# Side-chain replacements in a minibinder against a DUF1573 domain

The starting design was a 72-residue minibinder that laid two helices across strands and loops of a DUF1573 domain-containing protein from Crocinitomix. All structures and binding outcomes here were computed, and none was tested by experiment.

Target sequence: MKKLILIAGIALTITACTSNEGANDEARRTEYAKFLDSPTTIEYDEEVFNFGEVKEGEMVKHTFKFTNTGDEQLILVNVNGSCGCTVPESWPKHPIAPGEGGEISVVFNTNDRVGKAQKSIRIEANTAPVSTTAVQLVGTVVE

Starting binder: SPSEDQEELDRLFEEFEEEFDRELKELEEKNKKQGKSKEEAEKLFLEFVQREPKRLKRRLLEFHERVRRRQQ

A model of the two together, with the target as the first chain:
């Protein structure tokens, strides 16, 4: 049996699918490497969105707005939810000039999540002092 | 190594969410024992939530410093 795809050959099929998403992130990092060496700063209009009370099974959709508040171009390398229940729908893949902004749209699937919830969305970018920032969805999921 | 750093970051977020769940449960039990009204309990929940961004930023800064030091 060929496994040459060894990276894939050792990994489970499910892991290989996850590796495909990681491989796309690495390609984006390589393409933007020169921007990652020139950090800037990012600010969000809101860091926590309270979605209030929703019924289990609803999809909570929200758009977080941000601004490049530094002096260099801002590159979002990746945007991930903290679990499979929270995923980004869209975020800018192009450089953001100083003073300009963008939007990160996310969806939280409330199925099997009854109770109070807090879900983080991670943003990896060429930012200082840290390259990972986050925004959060909080609220209550009822039956 | 970079893969170990990514695993540490993943664990940081997982632990942060688990701590939130645990601390929130404790807050809700305390509110119930103290007889807080629904309005008072909601206010306390929002106050609890508002401190979370600073806590997370501090942990991300500490993580970044650990990674930076490993590269020296």
């Amino acid at each position: 049996m060929k496994k040459l795809i060894l990276i894939a050959g050792i990994a489970l099929t499910i892991t290989a699918c996850t590796s495909n998403e990681g491989a796309n992130d690495e390609a984006r990092r390589t393409e933007y490497a020169k921007f990652l060496d020139s950090p800037t700063t990012i600010e969000y209009d809101e860091e926590v969105f309270n979605f209030g009370e929703v019924k289990e099974g609803e999809m909570v959709k929200h758009t977080f707005k941000f601004t490049n508040t530094g002096d260099e171009q801002l590159i979002l390398v990746n945007v991930n939810g903290s679990c499979g229940c929270t995923v980004p729908e869209s975020w800018p893949k192009h450089p953001i000039a100083p003073g300009e902004g963008g939007e990160i749209s996310v969806v939280f699937n409330t199925n099997d999540r009854v109770g109070k919830a807090q879900k983080s969305i991670r943003i990896e970018a060429n930012t200082a002092p840290v390259s990972t920032t986050a925004v959060q969805l909080v609220g209550t999921v009822v039956e | 190594s970079p893969s170990e750093d990514q695993e540490e970051l993943d664990r940081l977020f997982e632990e942060f969410e688990e701590e939130f769940d645990r601390e929130l449960k404790e807050l809700e039990e305390k509110n119930k024992k103290q007889g807080k009204s629904k309005e008072e309990a909601e206010k306390l929940f929002l106050e609890f939530v508002q401190r979370e961004p600073k806590r997370l930023k501090r942990r991300l800064l500490e993580f970044h410093e650990r990674v930076r030091r490993r590269q020296q």

On the binder's helix 1, D10 formed a salt bridge with target R122, and F13 lay against target S120, R122, T132 and A134. Binder E17 hydrogen-bonded to target S82 and the S120 backbone, while F20 and L24 met target Q118 and K116, respectively. On helix 2, F45, V49 and P53 covered target K116, V138, E47 and V48, and K57 paired with target E47. Binder L60, L61 and H64 rested on the target's P129, V130 and T132.

## 1. E17D, F20Y and E52M

With E17D, F20Y and E52M, engagement with the target likely remained steady. The shorter D17 kept its negative charge and still hydrogen-bonded to target S82 and S120. Y20 lay against target Q118 as phenylalanine had, and position 52 stayed peripheral. The starting design remained the running best.

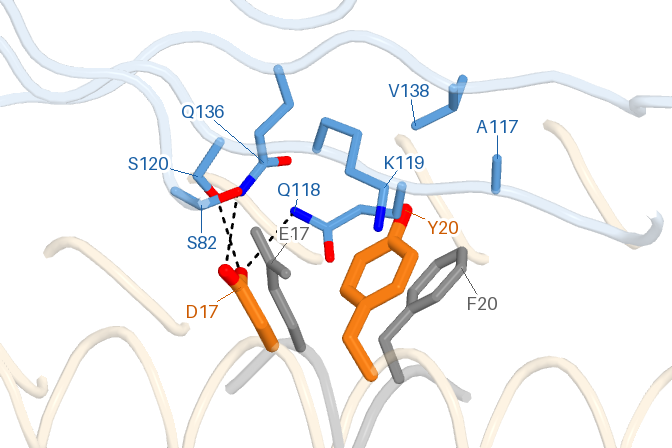
E17D and F20Y near target S82, Q118 and S120, with old side chains gray, new ones orange and target residues blue. The close-ups each come from a single predicted structure, whose polar contacts are dashed; the description keeps to bonds found in a majority of the models.

## 2. E17K

For the E17K variant, the interface was predicted to bind far worse. No reliable placement emerged. Glutamate had accepted hydrogen bonds from target S82 and S120, which lysine cannot do, and the new positive charge may have been repelled by nearby target K119.

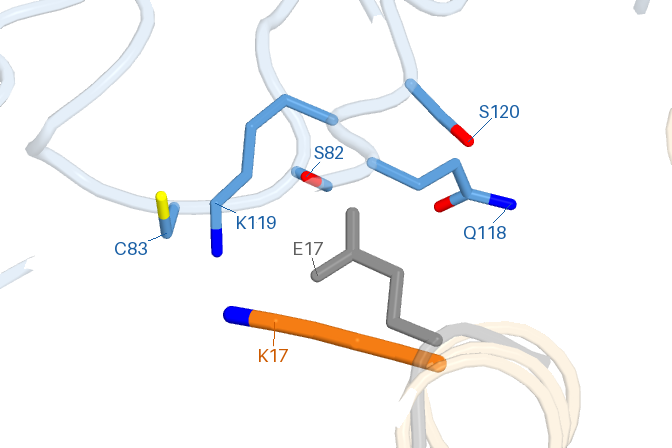
E17K, overlaid on the earlier pose, near target S82, K119 and S120.

## 3. D10N, L24Y and L60S

Once D10N, L24Y and L60S were introduced, the binder was expected to bind far more loosely. Its position became uncertain. The replacements removed the charge pairing with target R122, added bulk beside target K116 and shrank the side chain covering target T132. Any of these could have been responsible.

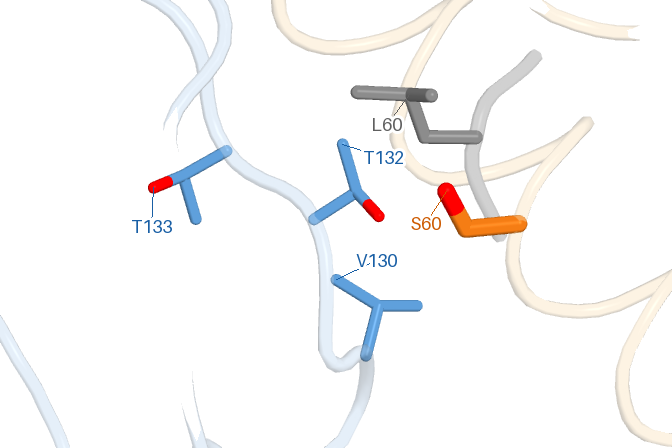
L60S beside target V130, T132 and T133.

## 4. Q6A, F13L and E52Q

Q6A, F13L and E52Q yielded a looser predicted binder. Leucine at 13 kept contact with target R122 but lost target S120, T132 and A134. Since positions 6 and 52 had only grazed the target, losing the broad ring was the likeliest cause, though it was not isolated.

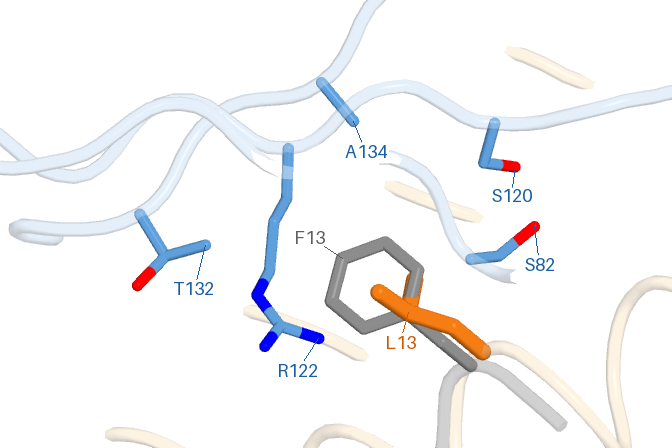
F13L among target S120, R122, T132 and A134.

## 5. F16Y, F45Y and L46N

The computed effect of F16Y, F45Y and L46N was favorable for binding. Previously marginal, position 16 now lay against target Q118 and Q136 and hydrogen-bonded to the latter. N46 hydrogen-bonded to target N50, while Y45 kept the contact with target K116. Polar groups plausibly suited these target amides, although no single replacement could be credited. All three were carried forward.

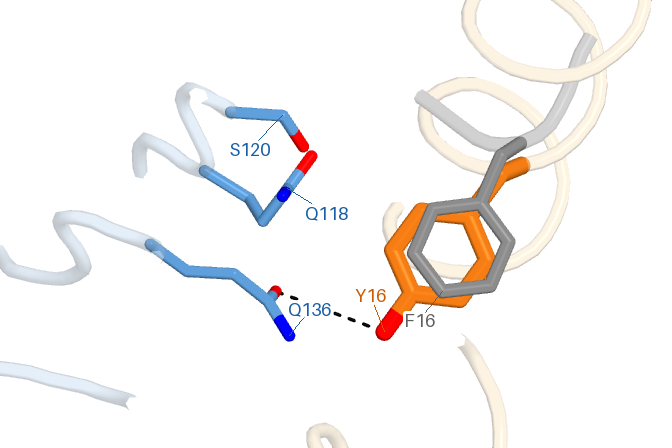
F16Y beside target Q118, S120 and Q136.

## 6. F20Y

With F20Y alone, engagement likely intensified. Tyrosine met target Q118 and V138 just as phenylalanine had, and binder N46 lost its hydrogen bond to target N50, so the contacts did not explain the gain. The replacement had shown no net benefit in round 1, in different company, but now joined the running best.

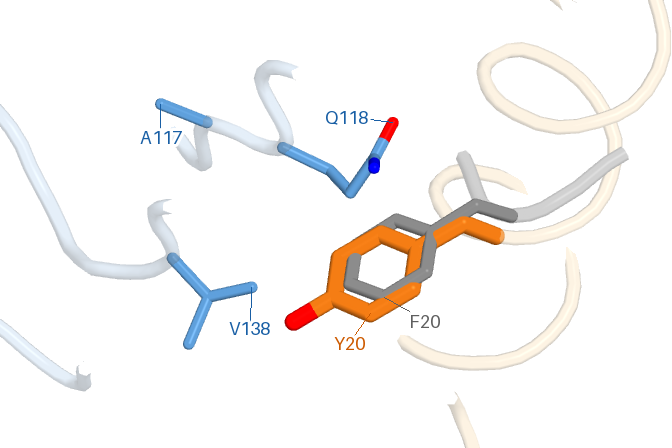
F20Y beside target A117, Q118 and V138.

## 7. L24V

For the L24V variant, the interface was predicted to bind about as well. Valine still reached target K116, suggesting that a smaller aliphatic group sufficed. Binder N46 regained its bond to target N50, while Y16 lost target Q136 and E28 lost a salt bridge to target K116. The running best kept leucine.

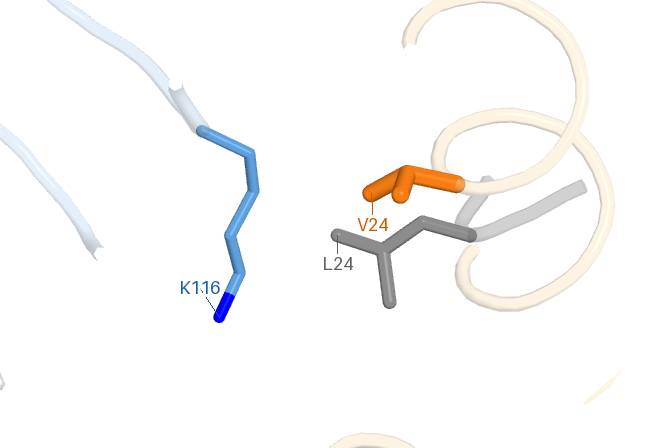
L24V next to target K116.

## 8. F13Q, E17Q and V49W

With F13Q, E17Q and V49W in place, the modelled binder held the target far more loosely. It had no dependable pose. The ring at 13 was gone, as was the charge at 17, which in the running best paired with target K119. Tryptophan may also have crowded target V48 and V138.

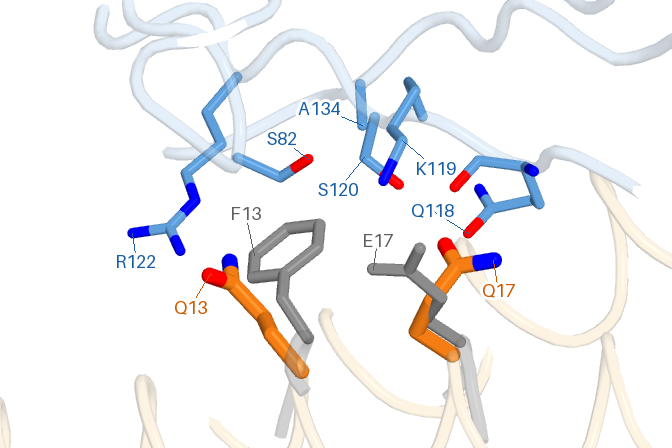
F13Q and E17Q, overlaid on the earlier pose, near target K119, S120 and R122.

## 9. Q6E, Y45F and N46A

Q6E, Y45F and N46A yielded a binder predicted to be roughly equivalent to the running best. All three positions had made only glancing contact, so stripping the polar groups from 45 and 46 apparently cost little. E6 brushed target G9, and binder Y16 lost target Q136. None was retained.

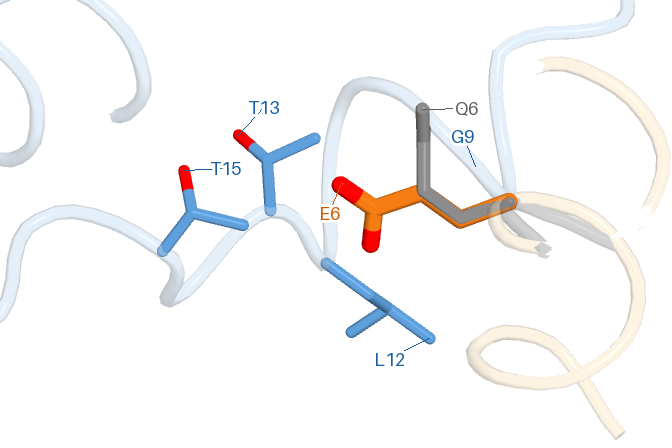
Q6E near target G9, L12 and T13, with the old binder overlaid on the new pose.

## 10. Y16K, E17I and R68V

The predicted effect of Y16K, E17I and R68V was strongly unfavorable. The binder could not be placed reliably. R68 had lacked a steady contact, so suspicion fell on losing the tyrosine against target Q118 and Q136 and the acid paired with target K119.

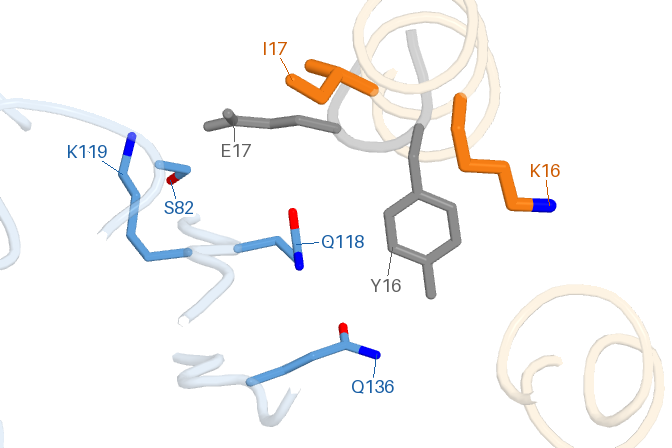
E17I and Y16K, overlaid on the earlier pose, near target Q118, K119 and Q136.

## 11. E17D, P53G and L61A

With E17D, P53G and L61A, engagement likely intensified. D17 traded the salt bridge to target K119 for a hydrogen bond to target Q118. G53 and A61 largely withdrew from the target's E47, V48, P129 and V130. Elsewhere, binder Y45 hydrogen-bonded to the target's G139 backbone, N46 bonded to target N50, and K57 settled against target E47, although Y16 and Y20 lost some packing. The smaller residues may have let helix 2 reseat, but their contributions were not separated. All three entered the running best.

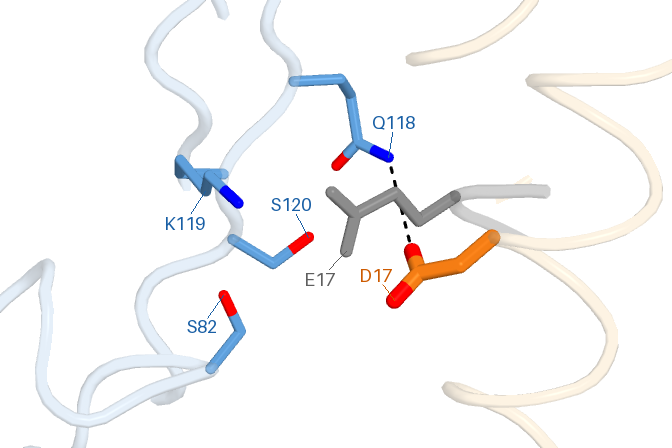
E17D among target S82, Q118, K119 and S120.

## 12. Q6L, E28S and L60Y

For the Q6L, E28S and L60Y variant, the interface was expected to bind far worse. No clear binding arrangement was found. Positions 6 and 28 had been marginal, whereas L60 had rested on target T132 and T133, where tyrosine was perhaps a poor fit.

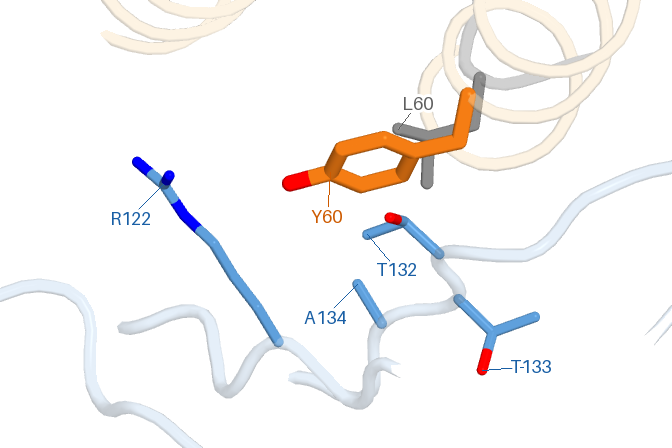
L60Y, overlaid on the earlier pose, near target R122, T132 and T133.

## 13. E28V, V49I and A61S

Once E28V, V49I and A61S were introduced, the binder was predicted to bind far more loosely. I49 reached target V48 and N50 as well as V138, V28 lost a faint contact with target K116, and S61 stayed marginal. Hydrogen bonds from binder D17 to target Q118 and Y45 to target G139 disappeared. The larger isoleucine may have shifted the helices, though it was never tried alone.

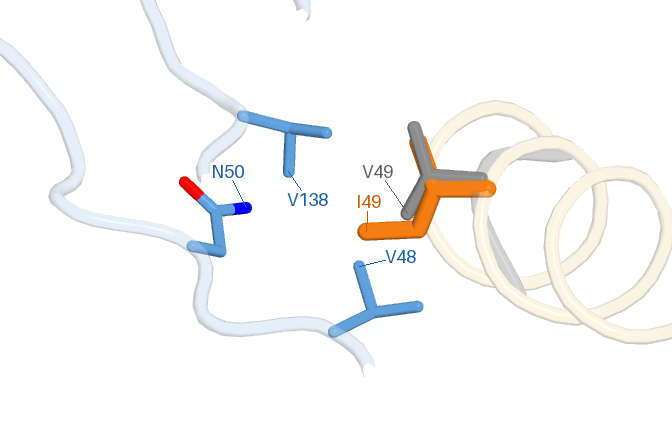
V49I beside target V48, N50 and V138.

## 14. F48W

F48W yielded a much looser predicted binder. Neither ring made steady contact with the target, yet binder Y45 lost its bond to the target's G139 backbone. An indirect effect on the binder's own packing was possible, but the contacts left the size of the loss unexplained.

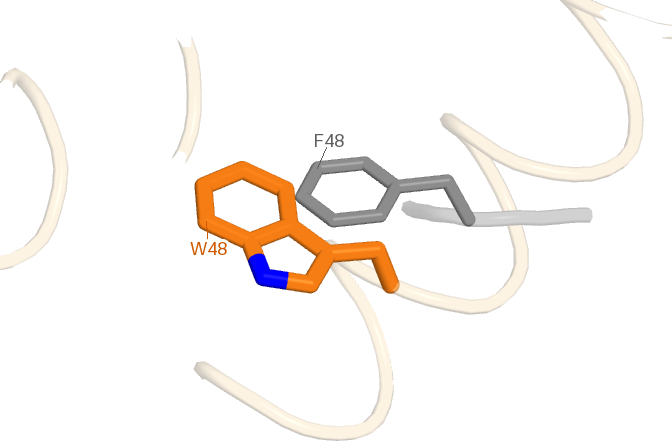
F48W, with no target residue close enough to be drawn.

## 15. F13H, K57E and L60F

The computed effect of F13H, K57E and L60F was strongly unfavorable. H13 hydrogen-bonded to target S120 and R122 but left target A134, and F60 exchanged target T133 for R122. E57 put a negative charge beside target E47, replacing a salt bridge with probable repulsion. Binder Y45 and N46 also lost their hydrogen bonds to the target.

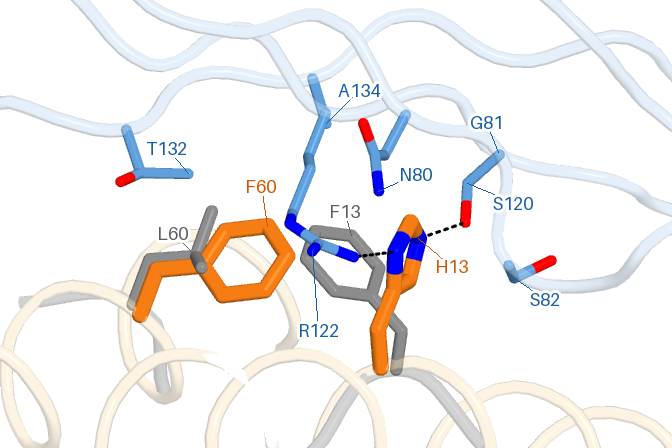
F13H and L60F near target S120, R122 and T132, with the old binder overlaid on the new pose.

## 16. K57E

With K57E alone, engagement likely faded sharply. Lysine had both lain against target E47 and paired with its charge, whereas glutamate set acid against acid. Binder H64 also lost packing against target T132. The charge reversal was thus enough by itself for a large predicted loss.

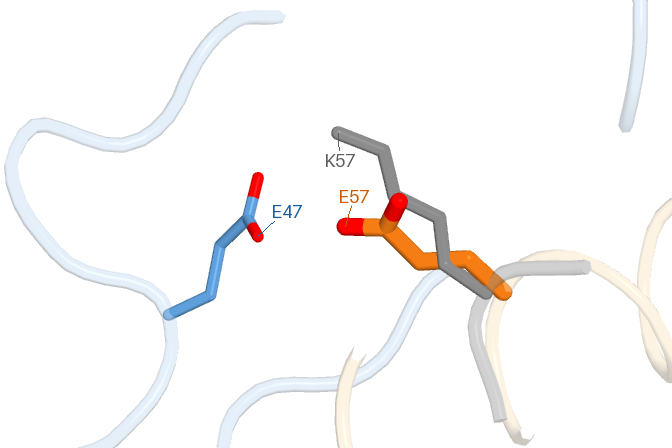
K57E next to target E47.

## 17. F13Y, L56M and L60I

For the F13Y, L56M and L60I variant, the interface was predicted to bind far worse. Its pose was unresolved. Though conservative, the replacements altered side chains resting on the target's S120, R122 and A134, its Q136, and its T132 and T133, respectively. These sites may have demanded a close match in shape.

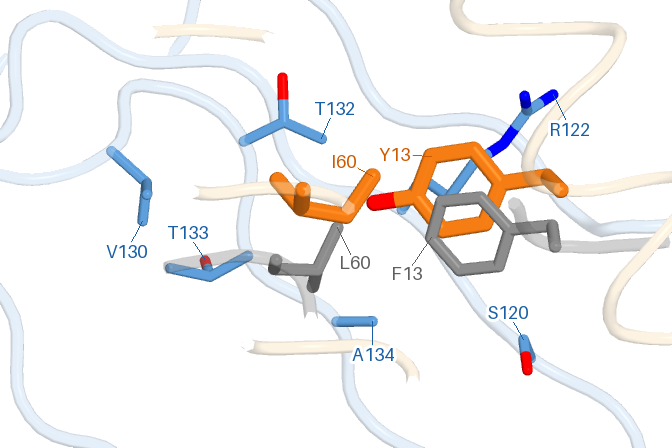
F13Y and L60I near target S120, R122, T132 and A134.

## 18. F13M, L24H and E28R

With F13M, L24H and E28R in place, the modelled binder held the target far more loosely. It found no trustworthy placement. Flexible methionine probably could not mimic the flat ring at 13, while histidine and arginine brought polarity and positive charge near target K116.

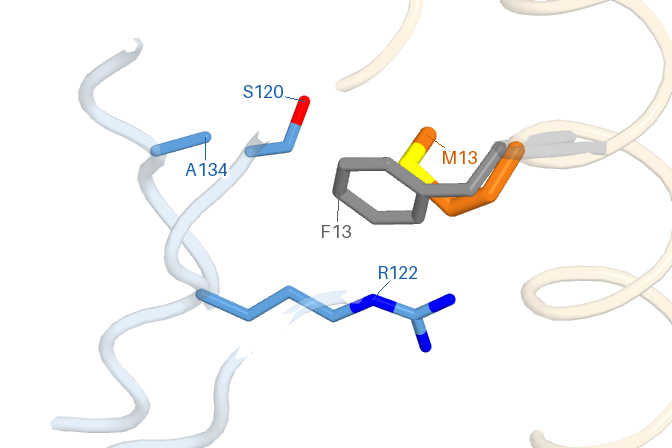
F13M, overlaid on the earlier pose, near target S120, R122 and A134.

## 19. F13H

F13H alone yielded a much looser predicted binder. Histidine again hydrogen-bonded to target S120 and R122 and lost target A134. On helix 2, Y45 and N46 lost their hydrogen bonds, and K57 no longer lay against target E47. The new polar contacts apparently could not make up for phenylalanine's nonpolar fit.

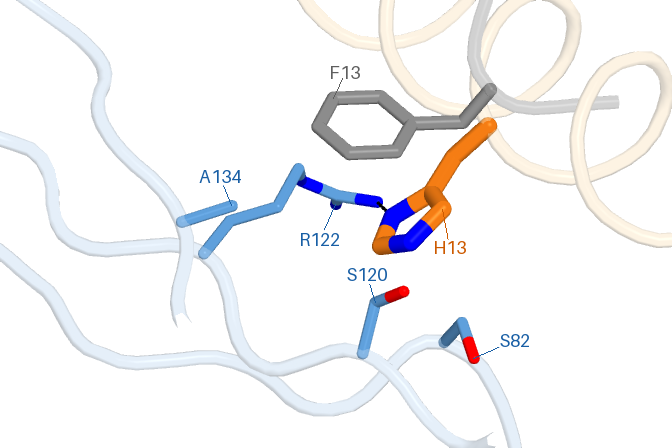
F13H among target S82, S120, R122 and A134.

## What the predictions favored

The best design came from round 11. It carried F16Y, E17D, F20Y, F45Y, L46N, P53G and L61A, and was predicted to bind far better than the start, with a well-defined interface.

Final binder: SPSEDQEELDRLFEEYDEEYDRELKELEEKNKKQGKSKEEAEKLYNEFVQREGKRLKRRLAEFHERVRRRQQ

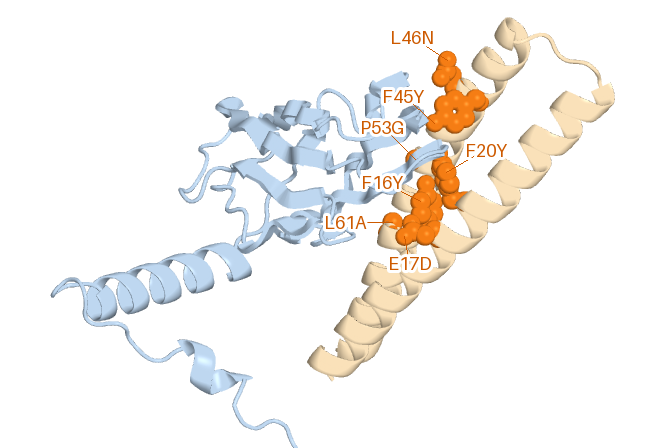
The final complex, with the target pale blue, the binder pale orange and side chains that differ from the start as orange spheres.

On helix 1, the predictions favored phenylalanine at 13, against target S120, R122 and A134, and an acid at 17, near target Q118 and K119. Every variant lacking either fared worse, and single replacements supported both preferences. Tyrosines at 16 and 20 suited the target's Q136 and Q118, with only the latter tested alone. Leucine or valine served at 24, beside target K116, and D10 kept its salt bridge to target R122.

On helix 2, they favored lysine at 57, opposite target E47. Combined replacements also pointed, less firmly, to leucine at 60 over target T132 and T133, valine at 49 against target V138, and small residues at 53 and 61. Binder Y45, N46 and H64 hydrogen-bonded to target G139, N50 and T132, respectively, though the polar groups at 45 and 46 had been dispensable in an earlier design.

The changes to avoid, by these predictions, were charge reversal at binder positions 17 and 57, tryptophan at 48 even though it lay outside the interface, and trading the nonpolar ring at 13 for extra hydrogen bonds.